The target is the molybdopterin synthase sulfur carrier subunit from Planctomycetota.

Target sequence: MKLTLEWMSQLRVAAGTALQVLDCPDGVHLTEALEQAIAELPDDRSEALRPLVLVDGRRVSALLVALDGVQVLTDGNPELRPGSTLVLSSPIAGG

Starting minibinder: SLFRGLSREERRELLRFLYRYLKRFVRFIQKHNIKFDEGDGKIYRRIFYSFLRIEDRLAVSYLLDEDDDDFELSDDEIEALEKAIDFVEKYIQ

Folding the sequences together gives this model.
């Protein structure tokens, strides 16, 4: 199934792209899709991005996620649907 | 408006404060798994996306070590911040 990821904020800089299209197995959950997205990037981008997104297979608590226009709260790890769009942001800690 | 009569530096400082306030609210909602009814949920969703877009633009400036003078918000962004603050205050009190 195809997913669209939009990397925002510092994630866009770390990922080196604002937009990423994934082709995932049907029935993947949010964290599995994030792992695949990170792994598909060049090694230097993947290394910079991973600690901002995932720790021990769980999304980092500061990671903001919108799935098809709806914020995914901290306890959420939804199963994704074909054609879904994820918007991902890690706001700058300062400020 | 809140911004009338402020120097450029004072205006920038106030905008940064309002942005931080909104950031803390969005993070609070996520951290505590707070859910809104359908009506408030629609309003919050617009606020959430406005925050994401503003944060994306500002974070790139900050990460590229650009001058604080790049901290400017458009009239639409300022309106979004003002509406967000009104929403937060209305439902926290």
């Amino acid at each position: 199934m195809k997913l669209t990821l939009e990397w925002m904020s510092q994630l866009r800089v770390a990922a080196g792209t604002a937009l990423q299209v994934l082709d995932c197995p049907d029935g993947v959950h949010l964290t599995e899709a994030l792992e695949q997205a990170i792994a598909e990037l060049p090694d230097d981008r993947s290394e910079a991005l991973r600690p901002l997104v995932l720790v021990d297979g769980r999304r980092v608590s500061a990671l903001l996620v919108a799935l098809d226009g709806v914020q995914v709260l901290t306890d959420g790890n939804p199963e994704l649907r074909p054609g879904s769009t994820l918007v991902l942001s890690s706001p700058i800690a300062g400020g | 408006s809140l911004f009338r009569g402020l120097s450029r530096e004072e205006r920038r400082e106030l905008l940064r404060f309002l942005y931080r306030y909104l950031k803390r609210f969005v993070r609070f909602i996520q951290k505590h798994n707070i859910k809104f009814d359908e009506g408030d949920g629609k309003i919050y969703r617009r606020i959430f996306y406005s925050f994401l877009r503003i944060e994306d633009r500002l974070a790139v400036s900050y990460l590229l070590d650009e001058d604080d003078d790049d901290f400017e918000l458009s009239d639409d962004e300022i309106e979004a911040l003002e509406k967000a603050i009104d929403f937060v205050e209305k439902y926290i009190q």

Every structure and binding outcome here came from computation, and none from experiment.

## Variant 1: Q30->L

Q30->L, in the binder's first helix, was predicted to make it a weaker binder than the starting design. The glutamine had hydrogen-bonded to target R59 and Q71 and to the backbone of S61 and L63. Leucine only rested against target Q71 and L73, and binder V26 and N33 lost contacts too. A hydrocarbon side chain apparently could not replace that polar network.

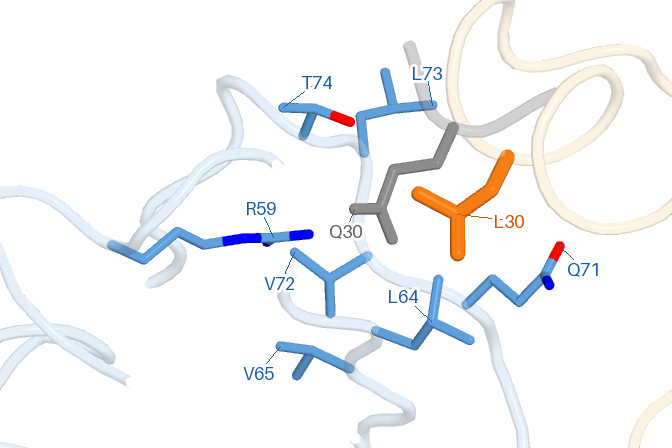
Q30->L near target R59, Q71, L73 and T74, with the old side chain gray, the new one orange and target residues blue. The close-ups each come from a single predicted structure, whose polar contacts are dashed; a bond that most other predictions lack is treated as absent in the text.

## Variant 2: R20->L, A59->V

R20->L with A59->V was expected to bind more loosely than the starting design. In helix 1, R20 had hydrogen-bonded to the backbone of the target's terminal G95, whereas leucine just grazed G94. In helix 2, valine kept alanine's contacts with target S9 and I92 and added Q10. The lost hydrogen bond may have been the cost, but neither mutation was tried alone.

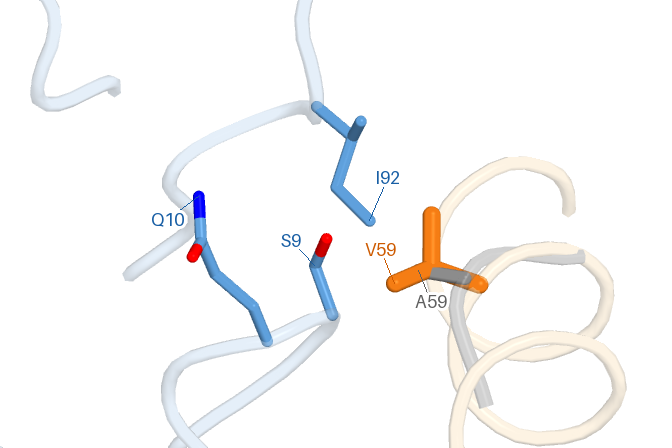
A59->V beside target S9, Q10 and I92.

## Variant 3: K35->R, A59->T

With K35->R and A59->T, predicted binding improved, and this became the working design. In the loop after helix 1, arginine kept lysine's contact with target L73 and added a salt bridge to D75. Threonine held on to target S9 but lost I92. The new charge pair was a plausible source of the gain, though the pairing left that unproven.

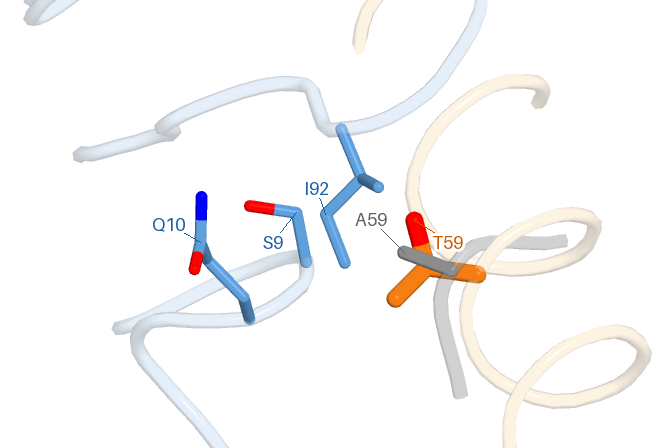
A59->T beside target S9, Q10 and I92.

## Variant 4: F51->Y

After F51->Y in helix 2, the expected affinity was about the same, so the working design stood. Phenylalanine had lain against target L64 and P91, and tyrosine kept only L64, which binder Q30 also regained. The added hydroxyl found no hydrogen bond on the target.

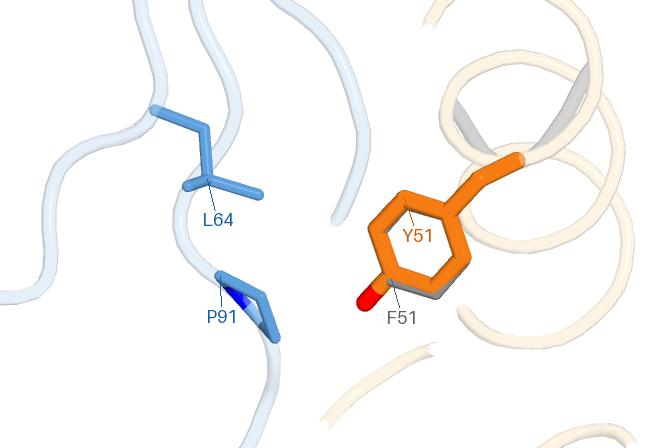
F51->Y with target L64 and P91.

## Variant 5: F48->N

In predicted binding, F48->N left the binder far inferior to the working design. This helix 2 ring had covered target L64, V65, A66 and Q71, and with asparagine the complex could not be modelled reliably. A small polar amide was likely a poor match for that mostly hydrophobic patch.

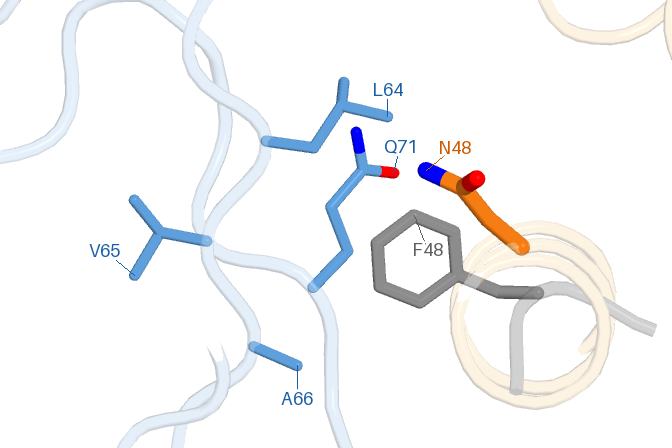
F48->N at target L64, V65, A66 and Q71.

## Variant 6: R45->A, F48->P

R45->A plus F48->P was modelled as much looser than the working design. No dependable binding arrangement emerged. Alanine removed the helix 2 side chain that had touched target V70, while proline removed the F48 ring and may have distorted the helix. Given variant 5, losing the ring could have been enough.

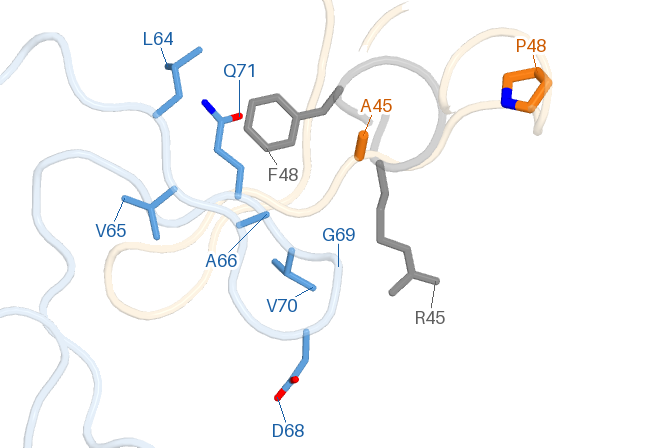
F48->P and R45->A overlaid on the earlier design's pose, near target L64, A66, V70 and Q71.

## Variant 7: Q30->R, R45->Y

For Q30->R with R45->Y, predicted binding deteriorated sharply. The binder's placement became too uncertain to assign contacts. Arginine at 30 would have put a longer, positive side chain where glutamine had bonded to target R59, inviting repulsion. Any effect of tyrosine at the V70 contact could not be separated from that.

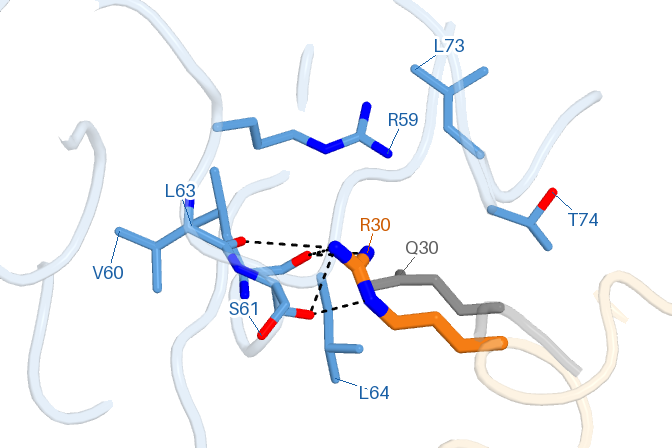
Q30->R among target R59, S61, L63, L73 and T74.

## Variant 8: R35->M, Y44->I

After R35->M and Y44->I, the computed affinity was much lower. No convincing complex was found. Methionine could not form R35's salt bridge to target D75, and isoleucine in helix 2 could not supply Y44's hydrogen bond to target Q71. Either loss may have mattered.

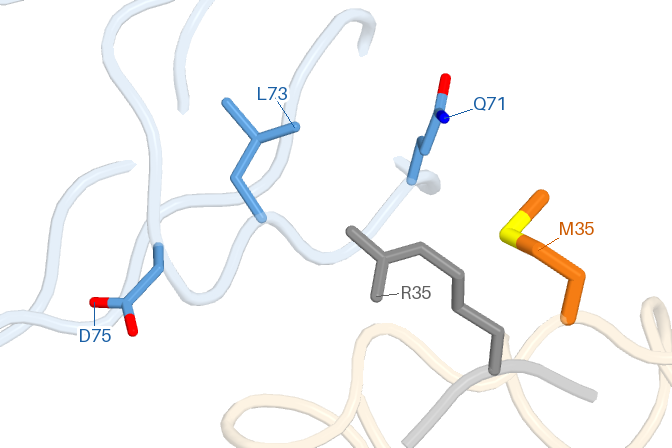
R35->M near target Q71, L73 and D75.

## Variant 9: K23->E, Y49->H

K23->E together with Y49->H made the expected binding far weaker than in the working design. The docking was again unreliable. K23 in helix 1 had leaned on target P91, and Y49 in helix 2 had only brushed target V87. These modest contacts did not explain so large a drop.

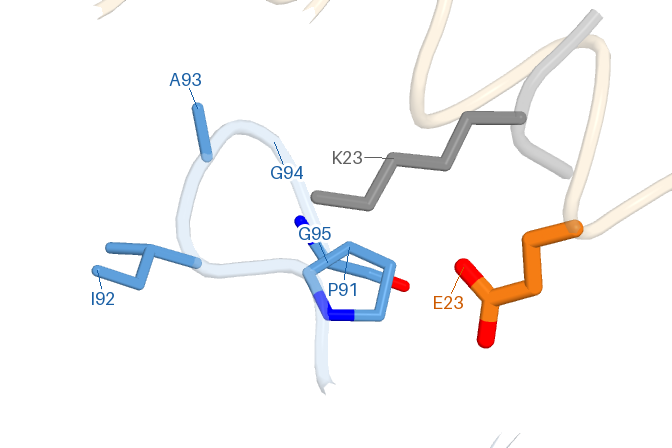
K23->E overlaid on the earlier design's pose, beside target P91 through G95.

## Variant 10: Y44->F, R45->Q

The Y44->F, R45->Q variant was predicted to bind far more loosely than the working design. Phenylalanine still touched target Q71 but lacked the hydroxyl to hydrogen-bond with it. Glutamine kept target V70 and gained a bond to the Q71 backbone, while binder Q30 lost its L73 contact and a backbone bond to T74. Both this and variant 8 hinted that the Y44 hydroxyl mattered, although neither isolated it.

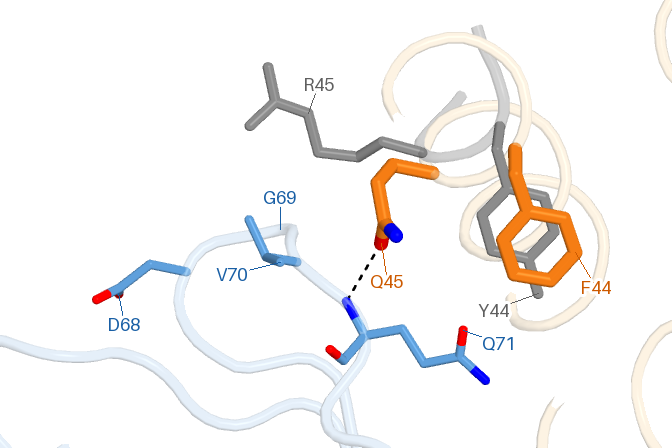
R45->Q and Y44->F near target G69, V70 and Q71.

## Variant 11: Y19->W, L81->V

With Y19->W and L81->V, modelled binding improved, and both were carried forward. Y19 in helix 1 had had no persistent target contact, and the larger tryptophan just reached target A93 and G94. Position 81, in helix 3, had no lasting contact before or after. Binder Q30 even lost its hydrogen bond to target Q71, so the contacts left the gain largely unexplained.

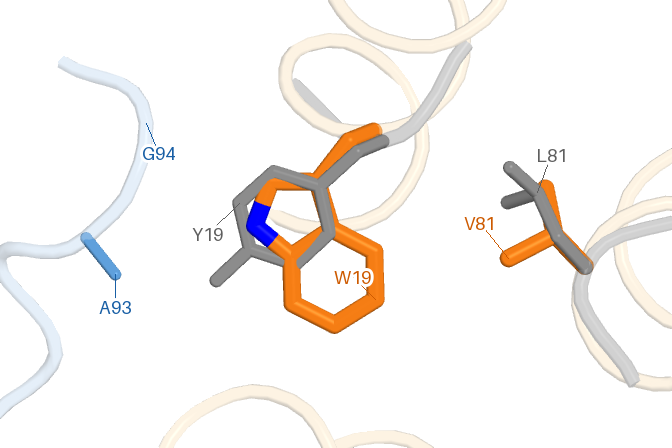
Y19->W and L81->V, with target A93 and G94.

## Variant 12: I34->E, F51->W

After I34->E and F51->W, the predicted affinity was essentially unchanged, and neither was kept. The binder shifted: loop residue 34 went from grazing target L73 to grazing V70, and tryptophan lost F51's contacts with target L64 and P91. Binder W19 picked up P91, and I29 and Q30 reached V72, perhaps offsetting those losses and several lost hydrogen bonds.

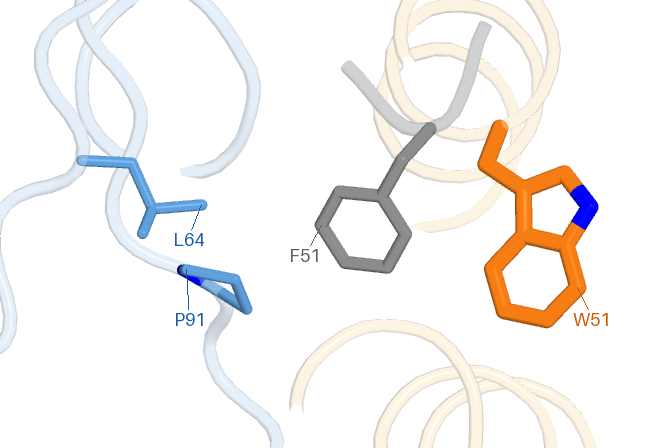
F51->W with target L64 and P91.

## Variant 13: Q30->M, K31->H

Q30->M with K31->H was expected to make a much poorer binder than the working design. Methionine contacted target L63, L64, L73 and T74 and kept the backbone bonds to T74, but lost glutamine's bonds to R59, S61 and L63. Next door, histidine traded lysine's light touch on target T74 for a bond to the S61 backbone. As with leucine, nonpolar contact at 30 seemed a poor substitute for the amide.

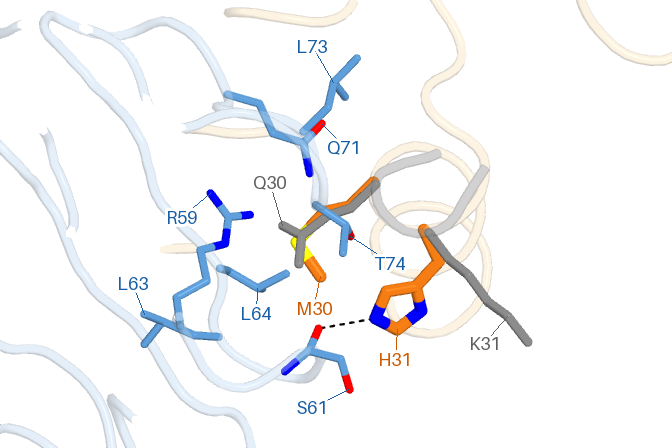
Q30->M and K31->H near target R59, S61, L63 and T74.

## Variant 14: E55->D, L63->Y

E55->D plus L63->Y, both in helix 2, was modelled as looser than the working design. Glutamate had hydrogen-bonded to the backbone of target I92 and A93, whereas the shorter aspartate only touched P91. Tyrosine kept leucine's contact with target V13 and added Q10 and I92. Those additions may not have covered the lost bonds in this pose.

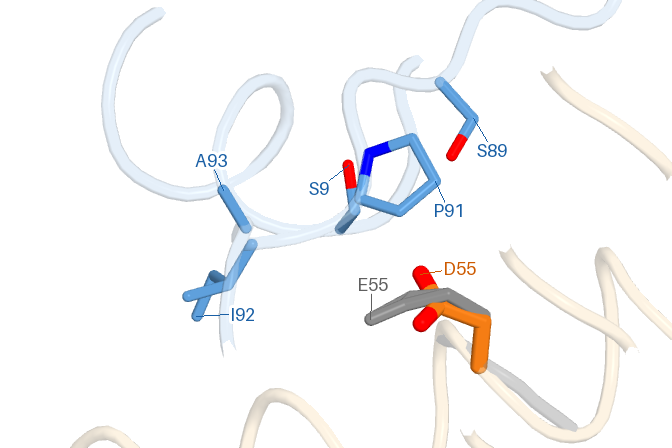
E55->D beside target P91, I92 and A93.

## Variant 15: N33->R

For N33->R, in the loop after helix 1, computed binding fell steeply. Asparagine had touched target L73 and hydrogen-bonded to the backbone of T74 and D75. Arginine gave those up for a salt bridge to D75, while binder R35 lost its own. The mutation apparently just moved a charge pair, at the expense of well-placed hydrogen bonds.

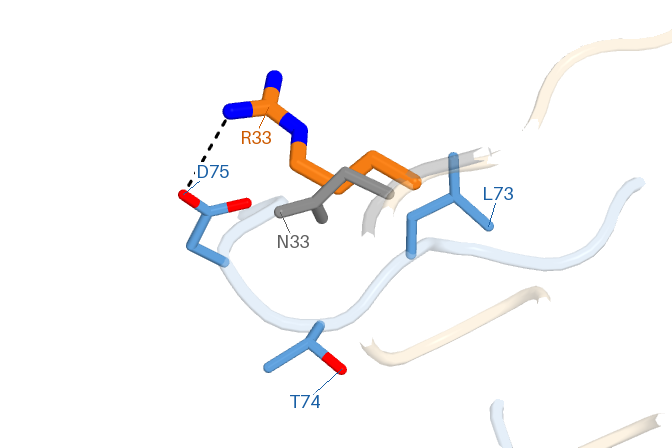
N33->R beside target L73, T74 and D75.

## Variant 16: E55->H

After E55->H, the expected affinity was higher, and the mutation was kept. Histidine lost glutamate's bonds to target I92 and A93 and only skimmed S9 and S89 through P91. However, the binder repositioned, bringing its L15 onto target I92 and its W19 onto L64 and S89, while Q30 released S61 and L63. The gain likely came from this new helix 1 packing, which aspartate at 55 had not produced.

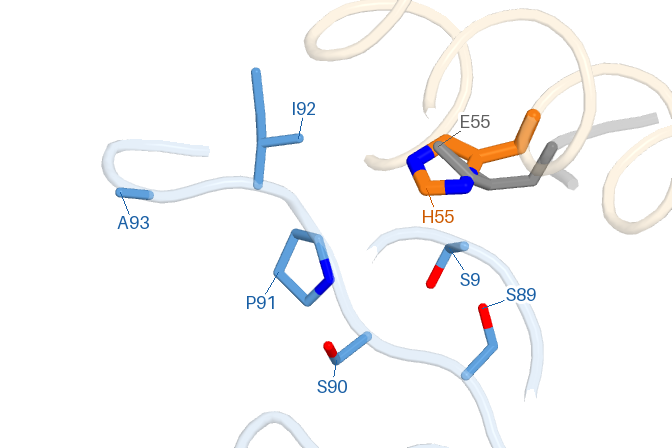
E55->H near target S9 and S89 through A93.

## What the predictions favor

Variant 16 was the best overall, carrying Y19->W, K35->R, E55->H, A59->T and L81->V. It was predicted to bind far better than the start, with a confidently modelled interface.

Final sequence: SLFRGLSREERRELLRFLWRYLKRFVRFIQKHNIRFDEGDGKIYRRIFYSFLRIHDRLTVSYLLDEDDDDFELSDDEIEAVEKAIDFVEKYIQ

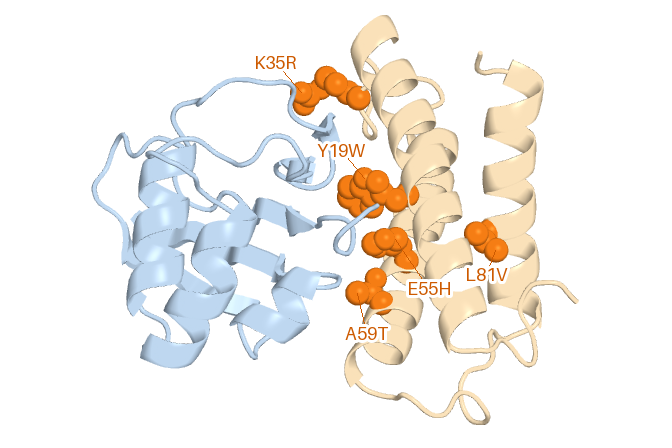
The final complex, with the target pale blue, the binder pale orange and the changed side chains as orange spheres.

The predictions favor hydrophobic cover over target L64, A66 and V72, supplied in the final design by binder F48 with help from L22 and V26. Binder W19 spanned target L64 and S89 through P91, and L15 and Y62 met I92. Position 51 tolerated other aromatics, and histidine at 55 favored this pose.

Around that core, they favor polar side chains. Binder Q30 ended up bonded to the target L73 backbone and R35 to Q71. D56, never varied, paired with target R12, while T59 and L63 lay along S9, Q10 and V13.

Going by the earlier pose, avoid losing the ring at 48, putting leucine, methionine or arginine at 30, or adding arginine at 33 to compete for target D75. Be wary of dropping the Y44 hydroxyl or shortening E55 to aspartate, though those were only tried alongside other mutations.